Edits to a nanobody against a carboxymuconolactone decarboxylase family protein

The target is a carboxymuconolactone decarboxylase family protein from Senegalimassilia.

Target sequence: MAGHAFRLPGHRRVPRHAARCAKLRQRELVTFCYIAAQGGCDAQAKAHVAANLSVGNTKELLVAAVSSDLPFIGYPRTLNALAAIEDASK

Starting nanobody, numbered sequentially along the chain: QVQLVESGGGLVQSGDSLRLSCTASGRTFSSLPFGWYRQAPGKRRELVADIQSDGSTNYADSVKGRFTISRDNTKDTVYLQMNSLKPEDTAVYYCNAIDMSYAGPYWGKGTQVTVSS

In silico complex, binder last:
């Protein structure tokens, strides 16, 4: 957080920090779902699971997002994405 | 946990029919989507057909019109009816289930289908 902290007494940073963290979590989730929908990118899928976990997204959230995409991306891409979630979250 | 057991494989002649069964045991979920995959020697495992909880189905192009996937939720069983079998259909056939509550896809041990010319 170097270079953008506000140092005023009593200033609340939680809304700006929380909004940035939520935006980061959203971006990582959307990126993972995009990679899952593309298919054929198993190493990228695993890396983006790890990125999602590192920003505070849960395994359960990733599973729910991918499983909701099944009618749109198809069974094989859904299964590969779920396998990536399981592998990276051990 | 869900265990999947395939059955119904065997040796048949080209043009024959065969029906595979996949029975789920342990914790059984009638809402689960299921898939049949196959793996021929030296090839990657490939999707053959899948069936969703609402009964919607999808098929690989190579089996459309010849294979039919169905489910019987009262028996926790998924079927693959394979008609007009060809030597190219020779493979180990695997049942798969996706459990949306847990991050674990479930695989059966497979059943061999061999189609001789």
């Amino acid at each position: 957080m170097a270079g953008h902290a506000f140092r005023l007494p009593g200033h609340r940073r939680v809304p700006r920090h929380a909004a940035r963290c939520a935006k980061l979590r959203q971006r990582e989730l959307v990126t993972f779902c995009y990679i899952a929908a593309q298919g054929g990118c198993d190493a990228q899928a695993k890396a983006h699971v790890a990125a999602n976990l590192s920003v505070g997204n849960t395994k359960e959230l990733l599973v729910a997002a991918v499983s909701s995409d099944l009618p749109f991306i198809g069974y094989p891409r859904t299964l590969n994405a779920l396998a990536a979630i399981e592998d990276a979250s051990k | 946990q869900v265990q999947l057991v395939e059955s119904g494989g065997g040796l048949v002649q080209s043009g024959d029919s065969l029906r595979l069964s996949c029975t789920a045991s342990g914790r059984t979920f009638s809402s689960l989507p299921f898939g049949w995959y196959r793996q021929a020697p030296g090839k990657r495992r490939e999707l053959v057909a899948d069936i969703q909880s609402d009964g919607s189905t999808n098929y690989a192009d190579s089996v459309k019109g010849r294979f039919t996937i169905s489910r019987d939720n009262t028996k926790d069983t998924v079927y693959l009816q394979m008609n007009s079998l060809k030597p190219e259909d020779t493979a180990v056939y695997y049942c798969n289930a996706i459990d949306m509550s847990y991050a674990g896809p479930y695989w059966g041990k497979g059943t061999q289908v061999t189609v001789s010319s």

All structures and binding outcomes here are computed predictions, and none comes from an experiment.

1. What do I98->L and M100->F, both in the binder's CDR3, do to the starting design? Predicted binding is stronger, and this mutant becomes the working design. L98 keeps isoleucine's contacts with target Y75, L79 and L82 and adds T78. M100 lay against only target S67, whereas F100 also reaches V63, L70, T78 and L82. A broad ring plausibly covers this largely hydrophobic helical surface better, though the two edits' contributions cannot be separated.

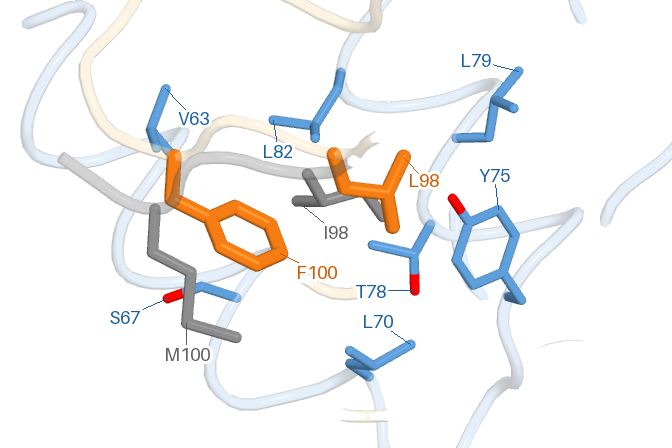
I98->L and M100->F near target V63, S67, L70, Y75 and L82, with old side chains gray, new ones orange and target residues blue. These views use one predicted model apiece and draw its polar contacts as dashes; a bond that most other predictions lack is treated as absent in the text.

2. How does the working design respond to N96->A and F100->I in CDR3? Predicted affinity is far lower. N96 hydrogen-bonds to target Y75 and rests against L79, and alanine has no polar side chain to offer. Isoleucine also lacks the breadth of F100. The mutant cannot be placed reliably on the target, so these explanations are inferences.

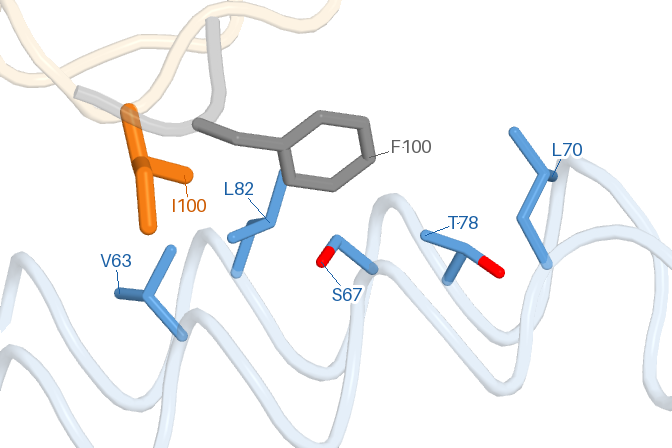
F100->I, overlaid on the earlier pose, near target V63, S67, L70, T78 and L82.

3. What follows from Q52->E in CDR2 with A103->K in CDR3? The pair is predicted to be severely damaging, leaving no dependable binding mode. Q52 lies against target L70, where a charge may be costly to bury. A103 grazes target E86, but any attraction between lysine and that glutamate fails to rescue the pair.

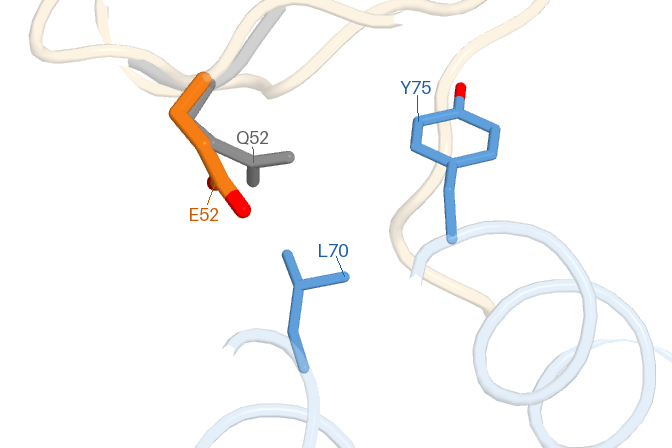
Q52->E, overlaid on the earlier pose, beside target L70 and Y75.

4. What if G35->S in CDR1 accompanies N96->D? Predicted binding is much weaker, and the complex is uncertain. Both original residues hydrogen-bond to target Y75, G35 through its backbone. Serine may crowd that tyrosine, while aspartate keeps asparagine's shape but trades its side-chain donor for a negative charge.

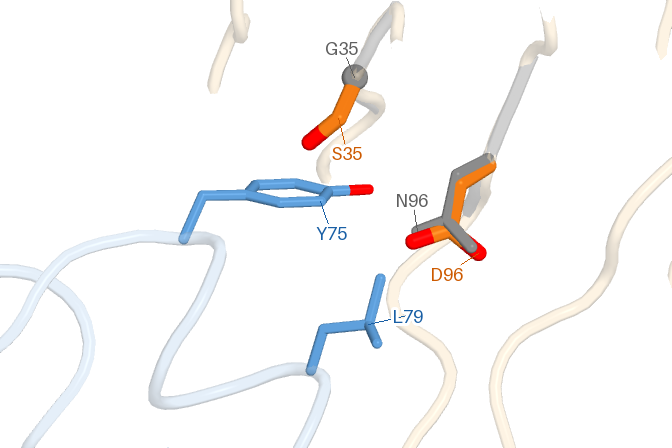
G35->S and N96->D, overlaid on the earlier pose, beside target Y75 and L79.

5. How do P33->Y in CDR1 and N96->S fare together? Predicted affinity is far lower, with no trustworthy placement. P33 sits against target L70 and Y75, where tyrosine may be too bulky. Serine is polar but perhaps too short to reproduce the bonding of N96 to target Y75.

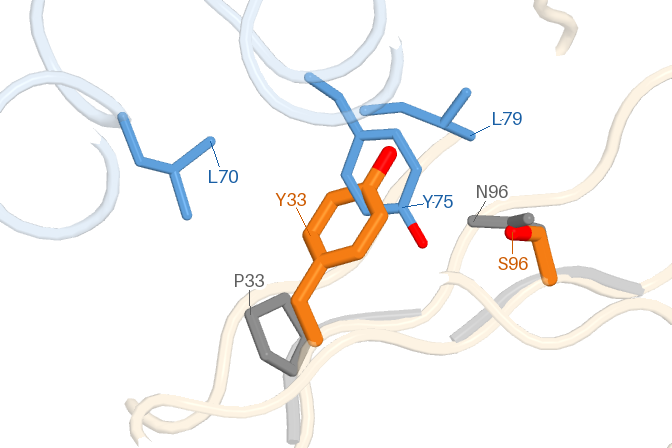
P33->Y and N96->S, overlaid on the earlier pose, near target L70, Y75 and L79.

6. What comes of adding three hydroxyls, through F34->Y in CDR1 and F100->Y and G104->S in CDR3? Predicted binding is weaker. Binder position 34 still only brushes target Y75, and S104 gains a hydrogen bond to target E86. Y100 keeps target V63, S67 and L82 but loses L70 and T78. The lost packing may outweigh the new bond.

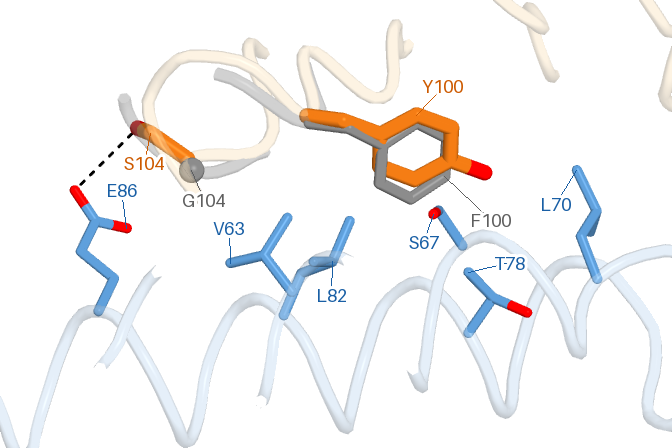
F100->Y and G104->S with target V63, S67, L70, T78, L82 and E86.

7. What is the effect of F34->L with L98->S? It is predicted to be highly damaging, and no clear complex emerges. F34 hardly meets the target, whereas L98 fits among target Y75, T78, L79 and L82. A small polar serine probably leaves a gap there, and L34 could disturb the nanobody's own packing.

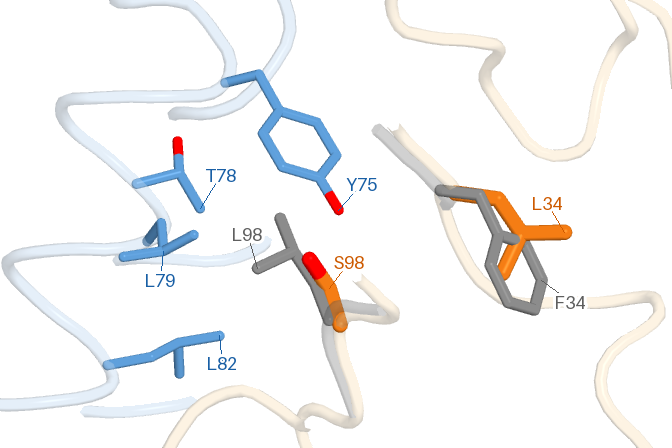
F34->L and L98->S, overlaid on the earlier pose, near target Y75, T78, L79 and L82.

8. Where do P33->V, Q52->Y and Y102->H, one in each CDR, lead? Predicted binding is much weaker, with the orientation unresolved. P33 and Q52 both lean on target L70, so removing proline's rigidity and adding a large ring may spoil that fit. Y102 only skims target K59, and its part is unclear.

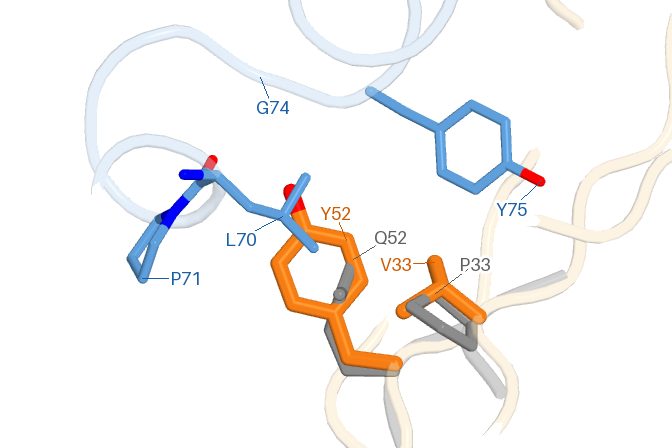
P33->V and Q52->Y, overlaid on the earlier pose, near target L70, P71, G74 and Y75.

9. What happens when N96->D is paired with L98->V? Predicted affinity is far lower, and the binder has no reliable position. Both original side chains touch target Y75 and L79. Aspartate would bring charge to this patch, and the shorter valine may not fill leucine's space.

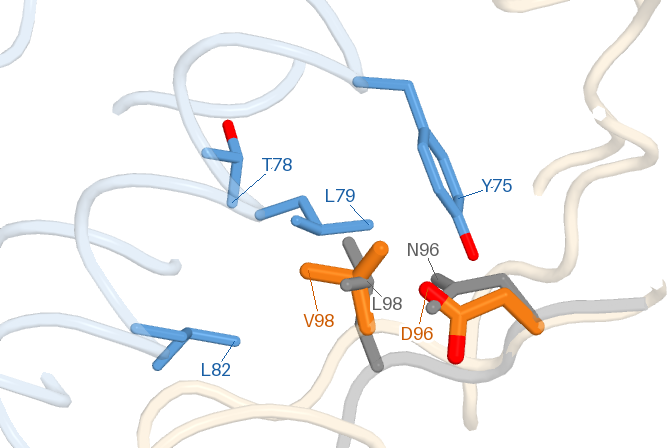
N96->D and L98->V, overlaid on the earlier pose, near target Y75, T78, L79 and L82.

10. How does a mutant with F34->I and N96->L compare? Its predicted binding is much weaker and its docking uncertain. Leucine is close to asparagine in size, but its side chain cannot hydrogen-bond to target Y75. This suggests that filling the space is not enough, although the edit at binder position 34 may also contribute.

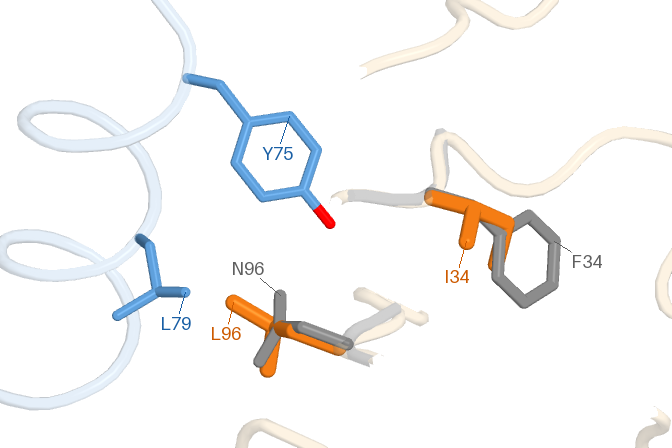
F34->I and N96->L, overlaid on the earlier pose, beside target Y75 and L79.

11. What do F100->K and Y102->H do in CDR3? They are predicted to be severely damaging, with no credible bound arrangement. Lysine would put a flexible, charged chain where the ring covers target V63, L70 and L82. That seems costlier than altering the faint contact of Y102 with target K59, but neither edit is tested alone.

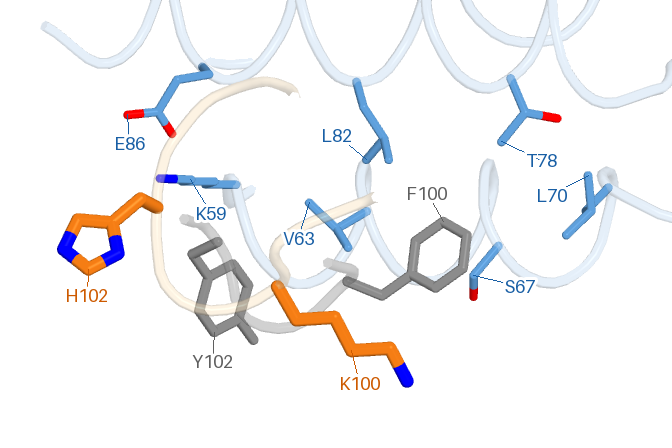
F100->K and Y102->H, overlaid on the earlier pose, near target K59, V63, L70 and L82.

12. What results from S53->T in CDR2 and G104->A in CDR3? Predicted affinity is higher, and both edits join the working design. Binder position 53 has no consistent target contact before or after. A104 grazes target E86, as glycine did, and now L82 as well. Elsewhere, binder P105 gains target L79 while binder P33 loses target Y75. These contacts do not clearly explain the gain, though alanine may stiffen the loop.

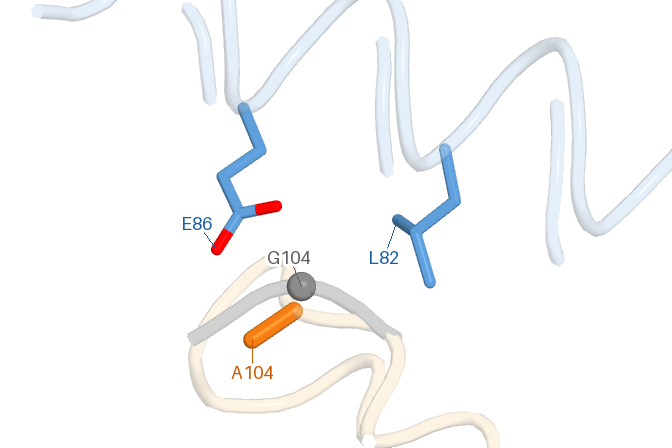
G104->A beside target L82 and E86.

13. How do Y102->R, A103->V and P105->A in CDR3 affect the design? They are predicted to be advantageous, and all three are carried forward. A103 rested on target K59, while V103 spans K59, V63, I85 and E86. R102 makes no lasting contact, and A105 gives up proline's packing against target L79, L82 and A83, only brushing L79 and E86. Valine's added nonpolar surface is a plausible source of the gain, but no mutant isolates it.

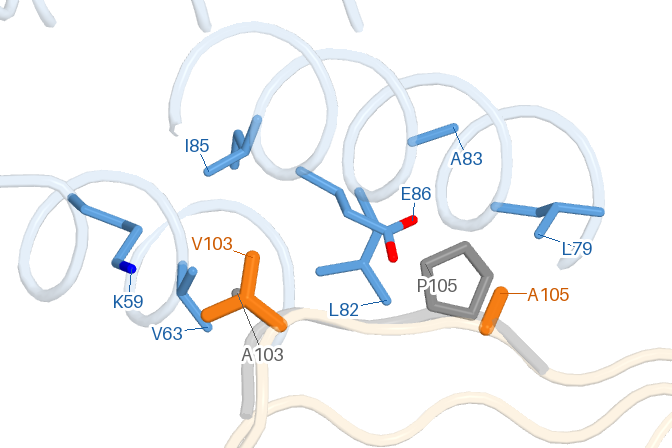
A103->V and P105->A with target K59, V63, L79, L82, A83, I85 and E86.

14. What about D50->W in CDR2 with L98->T? Predicted binding is much weaker than for the working design, and the complex is poorly defined. D50 and L98 both touch target Y75. Tryptophan may crowd that ring, while the shorter, more polar threonine probably covers it less well.

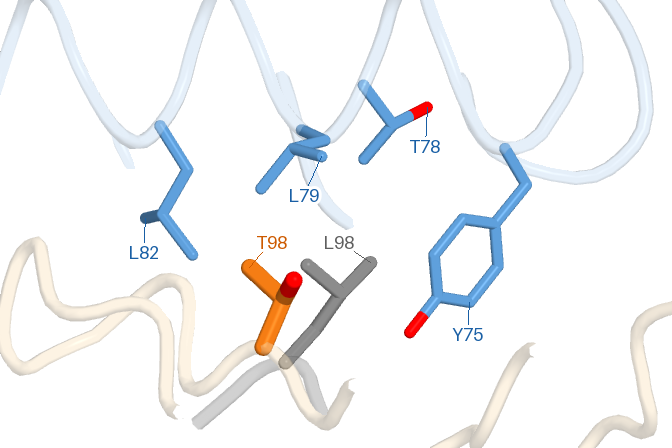
L98->T, overlaid on the earlier pose, near target Y75, T78, L79 and L82.

15. What does combining D99->W and V103->I in CDR3 give? Predicted affinity is far lower, without a settled binding mode. D99 has only marginal contact with target L82, so its contacts explain little, though tryptophan could reshape the loop. Isoleucine may also overfill valine's place near target V63 and I85.

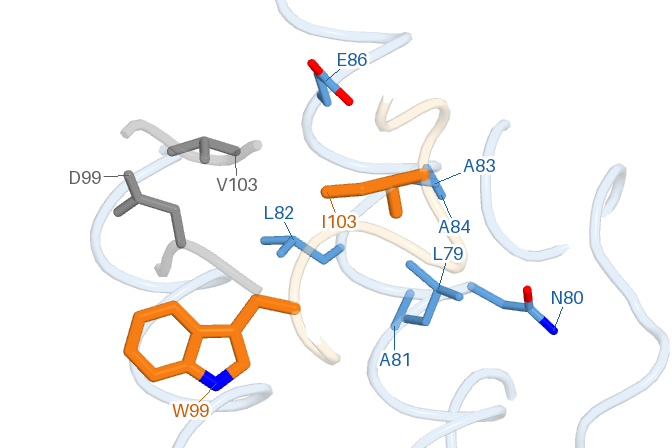
D99->W and V103->I, overlaid on the earlier pose, near target L79, L82, A83 and E86.

16. How does the mutant carrying Q52->L and L98->F perform? These edits are predicted to be highly damaging, and its placement is doubtful. Leucine might seem a natural partner for target L70, which Q52 touches, but shape also matters. A rigid phenylalanine may not fit where L98 sits among target Y75, T78, L79 and L82.

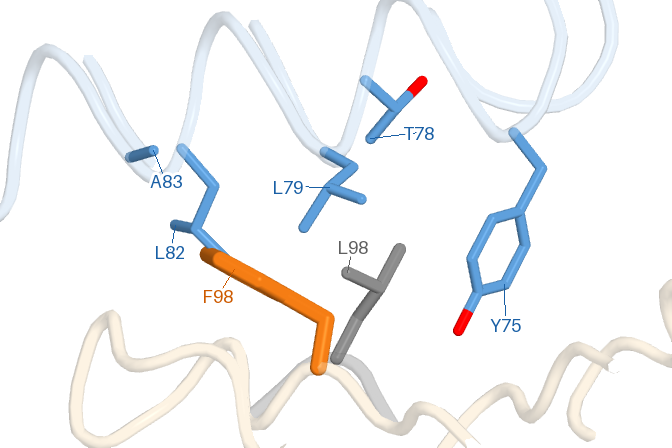
L98->F, overlaid on the earlier pose, near target Y75, T78, L79 and L82.

17. What if F100->L and V103->Y move an aromatic ring along CDR3? Predicted binding is much weaker, and the new contacts cannot be assigned with confidence. In the working design, F100 covers target V63, S67, T78 and L82. Leucine offers less surface there, and tyrosine may be too large for valine's site by target K59 and I85.

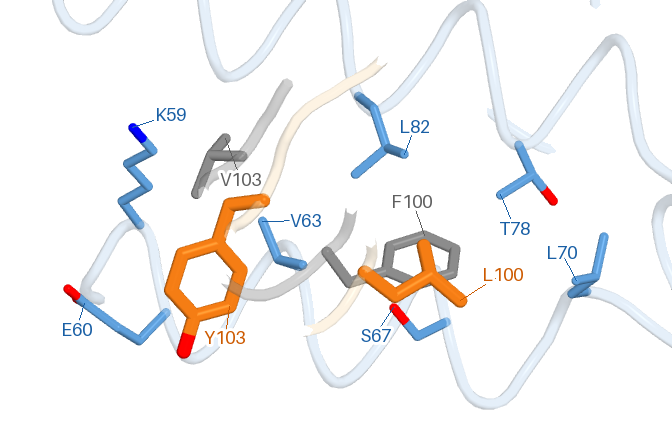
F100->L and V103->Y with target K59, V63, S67, T78 and L82.

18. What happens when F100->L comes with A104->S instead? Predicted affinity is again far lower. L100 keeps target S67 and L82 but loses V63 and T78, while S104 brushes target L82 and E86 just as alanine did. The contacts point to the missing ring as the likelier cause, without excluding the serine.

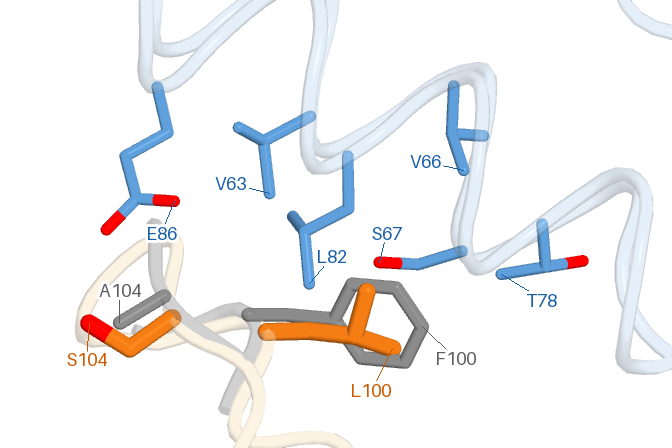
F100->L and A104->S with target V63, V66, S67, T78, L82 and E86.

The best design overall is mutant 13, which carries S53->T, I98->L, M100->F, Y102->R, A103->V, G104->A and P105->A. Its predicted binding is much stronger than that of the starting nanobody, and its interface is modelled with moderate confidence.

Final sequence: QVQLVESGGGLVQSGDSLRLSCTASGRTFSSLPFGWYRQAPGKRRELVADIQTDGSTNYADSVKGRFTISRDNTKDTVYLQMNSLKPEDTAVYYCNALDFSRVAAYWGKGTQVTVSS

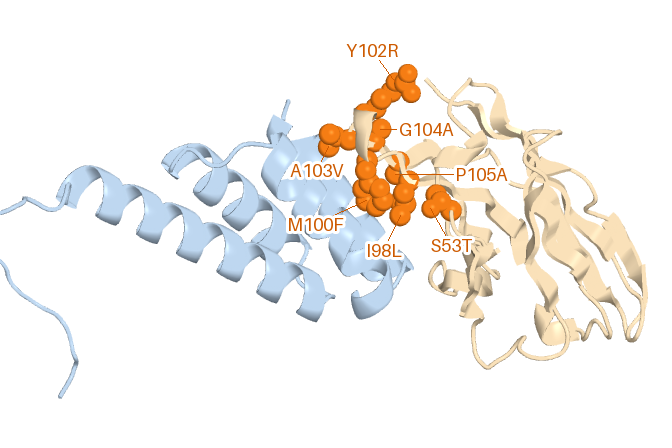
The whole final complex, with the target pale blue, the binder pale orange and side chains that differ from the start as orange spheres.

The predictions favor a binder that surrounds target Y75 and covers the neighboring helical surface with closely fitted nonpolar side chains. Binder G35 and N96 supply the hydrogen bonds to that tyrosine, and Y37, L47, D50 and L98 pack around it. Binder P33 and Q52 meet target L70, while framework Y37 and W107 cover target L79. In CDR3, the favored combination is asparagine at 96, leucine at 98, phenylalanine at 100, a compact valine at 103 and alanine at 104.

The predictions disfavor every mutant that replaces N96, puts a smaller, polar or aromatic residue at 98, or swaps F100 for an aliphatic, charged or hydroxyl-bearing side chain. They also disfavor those that enlarge V103 or add bulk or charge near target L70 and Y75. Because every mutant combines edits, these preferences are inferred, and they are best supported at binder positions 96, 98 and 100, where several substitutions agree.